Side-chain changes in a minibinder against a bacterial helix-turn-helix protein

The binder covers a largely nonpolar surface on its target, a bacterial helix-turn-helix protein or one domain of it. That surface joins the target's first helix to the helices and loops toward the end of the chain, with lysines along one edge.

Target sequence: MDKKEKIKQDFGSHLQKLRVSKDLSIRKLASRSNLEYSQVQRIEQGKVNITLSTIHALAEGLEISTAELFTY

Starting binder, 81 residues: SEEEKKLLASFPKNLADQQEWIADIYKADVKEAKAQGNPELVEKLKKMFLQLMADVKEGLIRKYKRDLKELKSGKGGKKNQ

The two are predicted to dock like this:
């Protein structure tokens, strides 16, 4: 597997764990982050590149620091 | 131990891979902001990038130290008790 694809998949898995730990559905996290449901879903699946603004939006919706999205 | 050696070997690779990926994200964002003719956004992206890089490095170092401490505190030995 390509290293860049593994990194995206690992990030997506970590994001899902964080979301589930906060008892949030994908729809609820997307709403809190001002993102589309499909964006969050594809990020968790490791299928898309993300932006710095999306990183900050996810952290806001989860009520964590941006760095916590990467500490796994 | 073998577990400690694996952790020591994998941590620098994980940090480097995360830093490289965040840099790729940043470069793509800057390219888009420049295409839009938005220098204020380019400057904002640079600040976000530098702060995120510093915070991620600090966070990963803290996680590494925590994981190593747990290995040394006998987590691997507890299943023999």
């Amino acid at each position: 597997m390509d290293k860049k694809e593994k990194i995206k998949q690992d990030f997506g898995s970590h994001l899902q764990k964080l979301r589930v730990s906060k008892d949030l559905s994908i729809r609820k996290l997307a709403s809190r982050s001002n993102l589309e449901y499909s964006q969050v879903q594809r990020i968790e699946q490791g299928k898309v590149n993300i932006t710095l603004s999306t990183i900050h939006a996810l952290a806001e919706g989860l009520e964590i620091s941006t760095a916590e999205l990467f500490t796994y | 131990s073998e577990e400690e050696k694996k952790l020591l070997a994998s941590f620098p690779k994980n940090l480097a891979d995360q830093q490289e990926w965040i840099a790729d994200i940043y470069k793509a964002d800057v390219k888009e902001a420049k295409a839009q003719g938005n220098p204020e956004l380019v400057e904002k992206l640079k600040k976000m990038f530098l702060q995120l890089m510093a915070d991620v490095k600090e966070g990963l170092i803290r996680k590494y130290k925590r994981d190593l401490k747990e290995l040394k505190s006998g987590k691997g030995g507890k299943k023999n008790q």

The binder uses two helices. Helix 1 runs from the target's terminal Y72, past its K3, K4, I7, F11 and F70, to its I50, T51 and L52. Helix 2 returns across target L52, H56, T66, A67, F70 and T71. All structures and binding effects described here are computed, and none is measured. Each variant is built on the current lead and compared with it, beginning with the starting design.

I25M/Y26K/F49Y/D55E weakens the modelled interaction. In helix 1, M25 keeps target I50 and reaches I55 and F70 but leaves T51 and L52, while K26 gives up the tyrosine's contact with target L52. In helix 2, Y49 gains packing and a backbone hydrogen bond at that leucine, and E55 only grazes the target. Binder L45 loses the leucine too, so poorer coverage of it may be the cost.

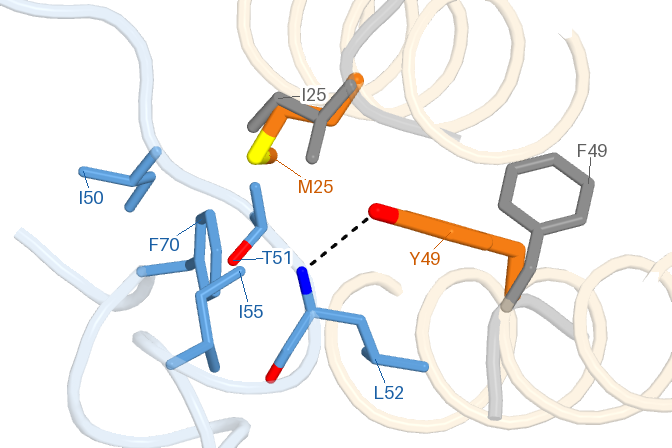
I25M and F49Y near target I50, L52, I55 and F70, with old side chains gray, new ones orange and target residues blue. Each close-up shows one of several predicted models, with close polar atoms joined by dashes; a bond that most other predictions lack is treated as absent in the text.

E20S/D24E/D29G/L60V scores far below the current lead. E24 preserves the salt bridge to target K4, but S20 loses the one to K3. G29 gives up packing on target T51 and a hydrogen bond to the backbone of target L52, and the shorter V60 in helix 2 no longer rests on T71. With losses so widespread, no single replacement can be blamed.

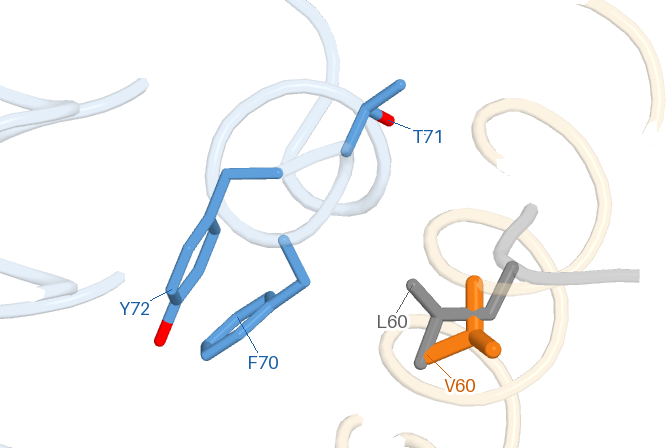
L60V beside target F70, T71 and Y72.

L60I alone is disfavored by the calculation. The isoleucine leaves target T71 and only brushes F70, while binder N14 and Q18 lose their hydrogen bonds to the target's terminal backbone. Leucine and isoleucine are the same size, so shape probably matters: branching next to the backbone seems to put the bulk in the wrong place.

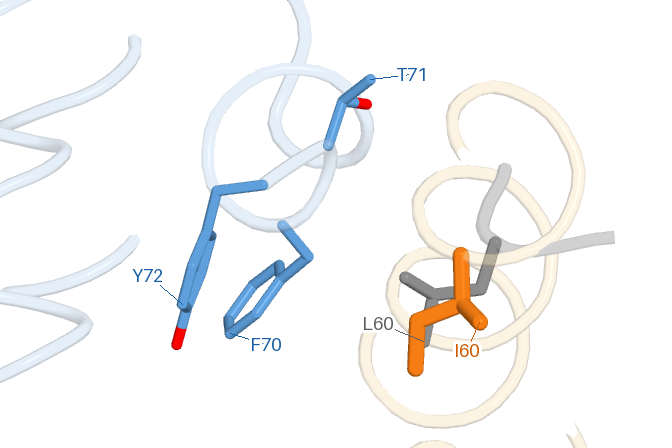
L60I with target F70, T71 and Y72.

With E20L/V56I/L60A/K63L, the binder is less likely to bind, by the model. L20 cannot pair with target K3. In helix 2, I56 keeps target F70 but loses A67, and neither A60 nor L63 holds T71, although L63 still lies against Y72. Binder N14 and Q18 also lose their hydrogen bonds to Y72, suggesting a looser hold on the target's tail.

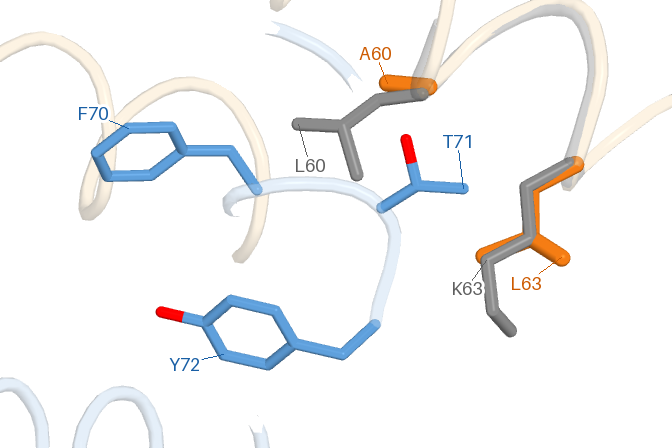
K63L and L60A near target F70, T71 and Y72.

V56F is expected to reduce affinity sharply. The valine sits against both target A67 and F70, whereas the ring keeps only F70. Contacts also disappear elsewhere, from binder N14 and K63 to target Y72 and from binder E20 to target K3. The ring is probably too large to fit here without shifting the binder.

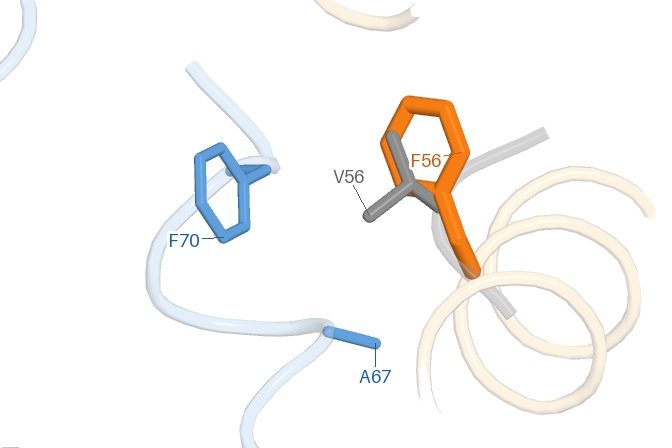
V56F against target A67 and F70.

L60P makes the modelled interaction much weaker. Packing on target T71 gives way to a glancing touch on F70, and binder V56 loses target A67. Proline also lacks the amide hydrogen that a helix needs, so distortion of helix 2 may add to the cost.

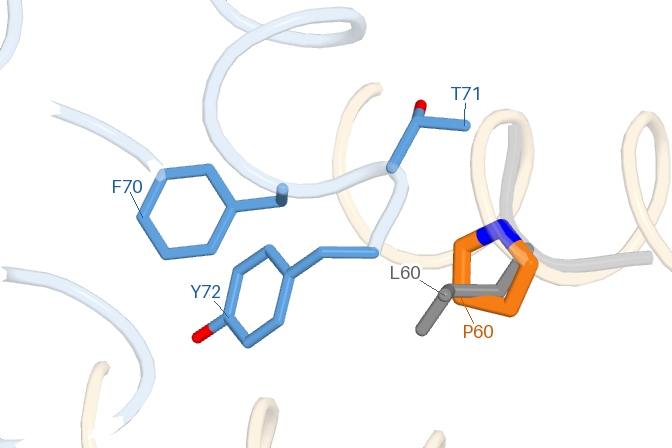
L60P next to target F70, T71 and Y72.

The calculation strongly disfavors Q18F/W21M/Y26F/L45M. F18 trades hydrogen bonds to target Y72 and the F70 backbone for packing along F70, T71 and Y72. M21 retains target I7, F11 and F70 but lacks the tryptophan's reach to K8 and I50. F26 almost lets go of target L52, which M45 keeps. Binder N14 loses its hydrogen bond as well, and these effects cannot be separated.

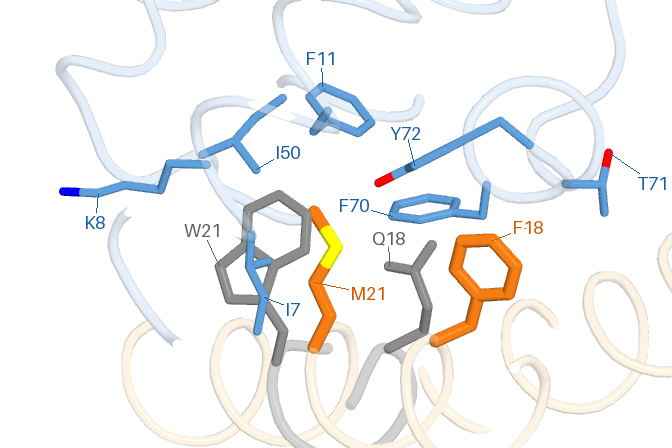
W21M and Q18F among target I7, F11, I50, F70 and Y72.

D17Q/D24Y/F49P/K63M scores below the current lead. Removing the two helix 1 aspartates removes their salt bridges to target K3 and K4; Q17 settles on I7, and Y24 hardly meets K4. M63 keeps target Y72 but loses T71. P49 forfeits only a marginal contact, though a proline within helix 2 could do harm that contacts would not show.

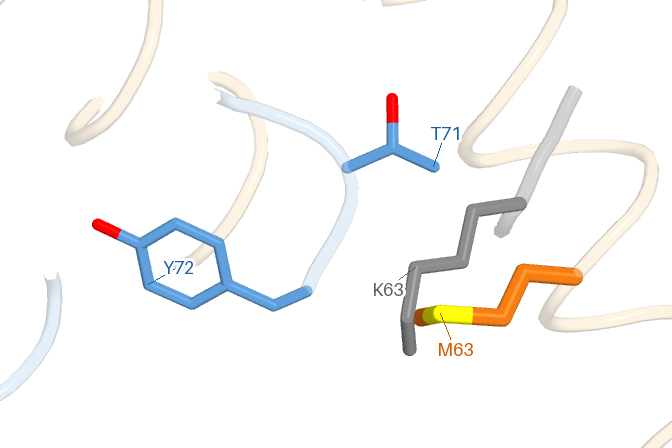
K63M beside target T71 and Y72.

V56I on its own is expected to reduce affinity. One added carbon leaves the side chain on target F70 but off A67, and binder N14 and Q18 lose their hydrogen bonds to the target's tail. New contacts along helix 2 apparently do not compensate. The space seems closely matched to valine.

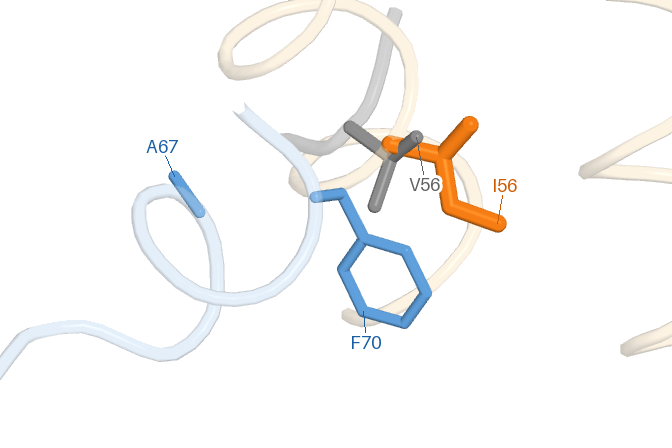
V56I with target A67 and F70.

D24S/F49H/L52F/V56F leaves the binder much less likely to bind, by the model. S24 loses the salt bridge to target K4, and H49 stays marginal. The new rings at binder positions 52 and 56 keep their predecessors' partners among target T66, A67 and F70, so the contacts explain little of the drop. Crowding is plausible, given how V56F fares alone.

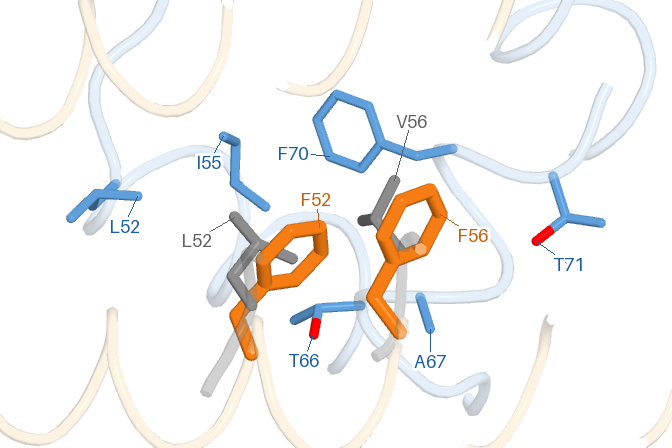
L52F and V56F facing target T66, A67 and F70.

G59S strengthens the modelled interaction. The glycine in helix 2 scarcely reaches target T71, whereas serine forms a hydrogen bond with it, and no other contact is lost. A small hydroxyl suits a neighboring threonine, and replacing glycine may also steady the helix. This variant becomes the current lead.

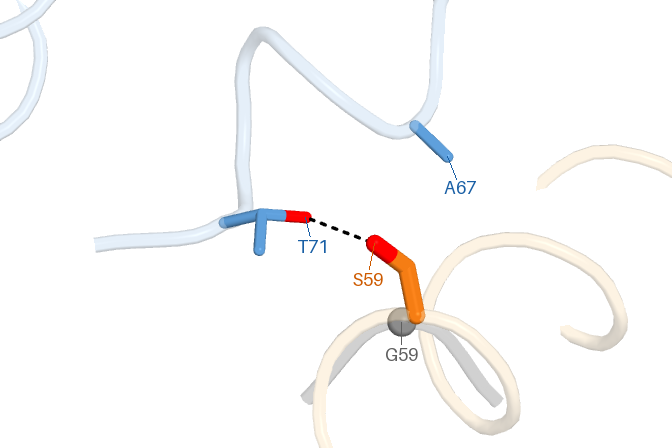
G59S near target A67 and T71.

D17L/W21F/A23S/L45F scores above the current lead. L17 exchanges a salt bridge with target K3 for packing on I7. F21 keeps target I7, F11 and F70 while releasing K8 and I50, F45 stays on target L52, and S23 makes no lasting contact. Binder I25 now reaches target F70, and binder Q18 packs on Y72 in place of its hydrogen bonds. Better nonpolar fit may explain the gain, though no replacement is isolated. All four are carried forward with G59S.

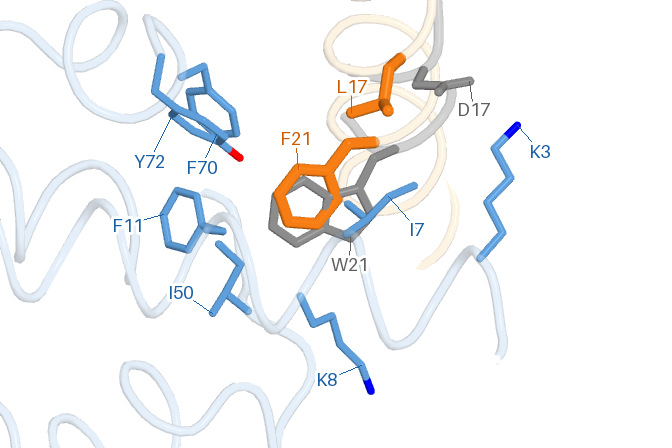
W21F and D17L among target K3, I7, F11 and F70.

S59I is disfavored by the calculation. Isoleucine spreads over target A67, E68 and T71 but cannot make the serine's hydrogen bond, and binder K63 comes off T71 and Y72. The wider local contact seems a poor exchange for a small hydroxyl that leaves its neighbors in place.

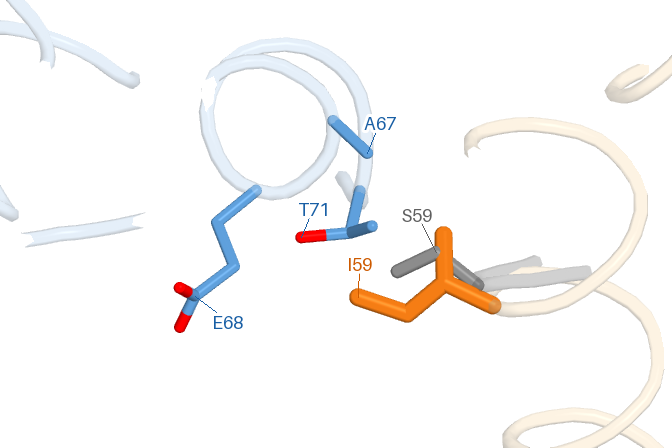
S59I against target A67, E68 and T71.

The modelled interaction gets far weaker with Y26W/F45Y/L52F/L60A. W26 has no stable partner, Y45 stays on target L52, and binder F52 adds target I55 to T66 and F70. A60 is too short for target T71, and binder N14 and I25 lose Y72 and F70, respectively. Losing leucine 60 probably contributes, since its single replacements also score lower.

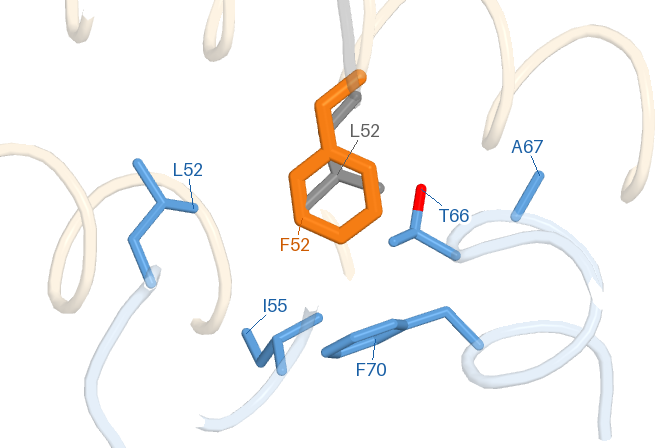
L52F near target I55, T66 and F70.

D55N scores about level with the current lead, which is kept. Both side chains only skim target A67 from helix 2, so the negative charge appears to matter little here.

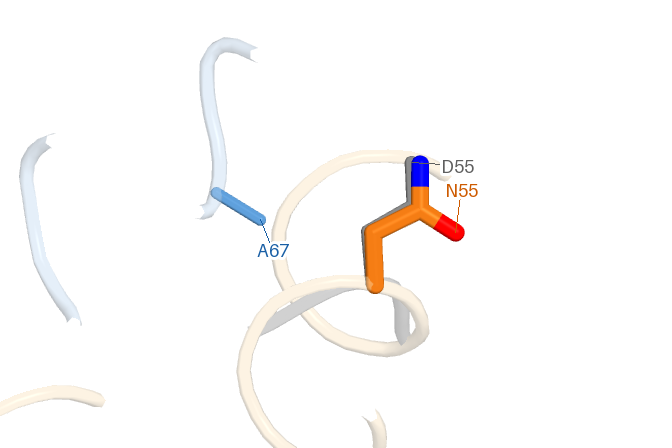
D55N beside target A67.

I22R is expected to reduce affinity greatly. Arginine still lies against target F70, but binder I25 loses that ring, Q18 loses target Y72 and E20 loses target K3. A long, charged side chain next to this nonpolar patch probably disturbs the seating of helix 1.

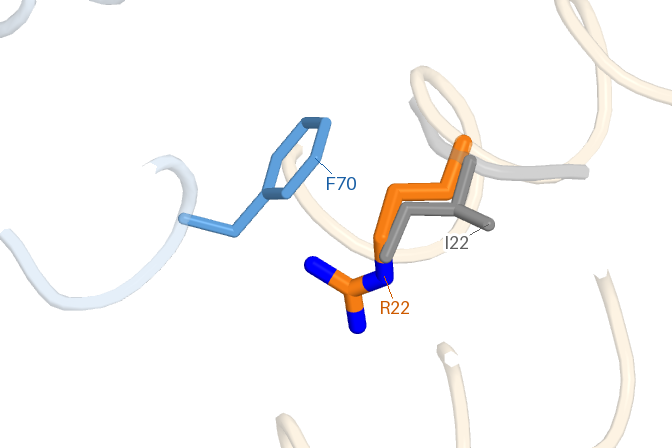
I22R next to target F70.

By the model, Q18F/E20Y/I22V/D24W is far less likely to bind. F18 and V22 keep their predecessors' partners. Y20 and W24 pack along the target's first helix, on K3, K4, I7 and K8, at the price of the salt bridges to K3 and K4. Binder N14 and K63 also lose target Y72. Aromatic packing may be a poor substitute for charge pairing along this edge.

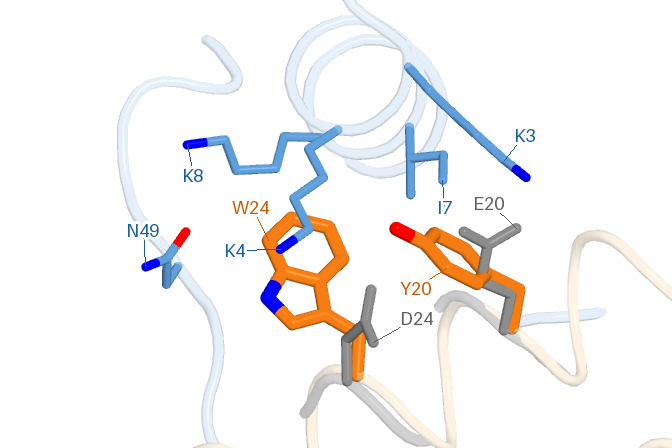
E20Y and D24W alongside target K3, K4, I7 and K8.

E20N/I25T/D29S/D55N weakens the modelled interaction. N20 loses the salt bridges to target K3 and K4. T25 keeps most of the isoleucine's partners but not target F70, and S29 holds the backbone hydrogen bond to target L52 while losing T51. Since D55N alone changes little, the cost probably lies among the helix 1 replacements.

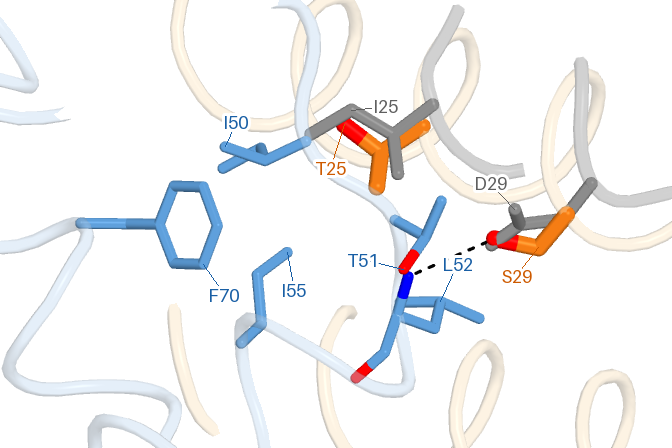
I25T and D29S near target I50, T51, L52 and F70.

L17I/S59D/L60R/K63E is strongly disfavored by the calculation. I17 stays on target I7, but D59 loses the hydrogen bond to T71, and E63 gives up Y72 and nearly all contact with T71. R60 trades packing on T71 for hydrogen bonds to the backbone of target F70 and Y72. The new acids may also be repelled by target E68 and the terminal carboxylate.

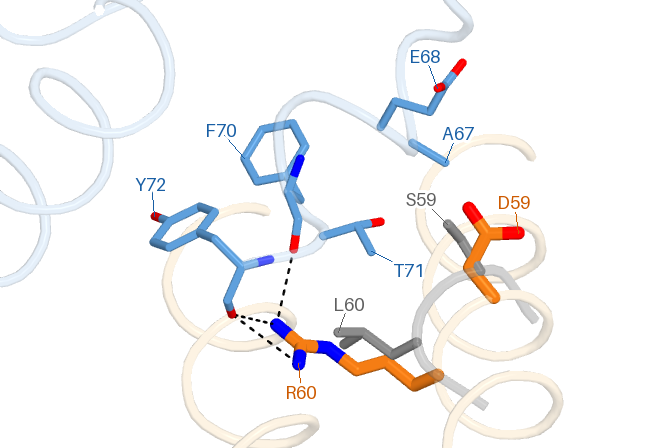
L60R and S59D near target E68, F70, T71 and Y72.

The best design overall is D17L/W21F/A23S/L45F/G59S, which scores above the start and has a confidently predicted interface.

Final binder: SEEEKKLLASFPKNLALQQEFISDIYKADVKEAKAQGNPELVEKFKKMFLQLMADVKESLIRKYKRDLKELKSGKGGKKNQ

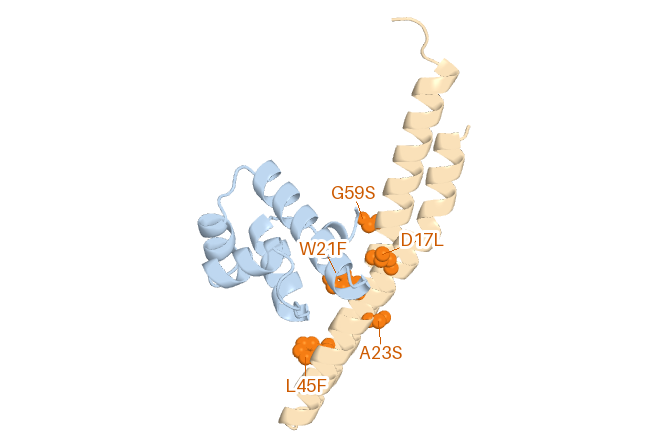
The whole final complex, with the target pale blue, the binder pale orange and side chains that differ from the start as orange spheres.

For this target, the predictions favor a closely fitted nonpolar center. Binder L17 and F21 cover target I7, with F21 also on F11 and F70, while binder I22, I25, L52 and V56 gather around F70. Binder I25, D29, F45 and M48 enclose target L52. The evidence is most direct for keeping valine at 56 and avoiding arginine at 22; the choices at 17, 21 and 45 are supported only as a group.

At the target's tail, the calculation prefers a small hydroxyl at binder position 59 and leucine at 60, both on T71, in a design that retains N14, Q18 and K63 against Y72. Acids at binder positions 20 and 24 suit target K3 and K4, although they are only ever changed in combination, and position 55 accepts either aspartate or asparagine. The predictions argue against extra bulk at 56, isoleucine at 59 or 60, proline in helix 2, and new charges beside target F70 and T71.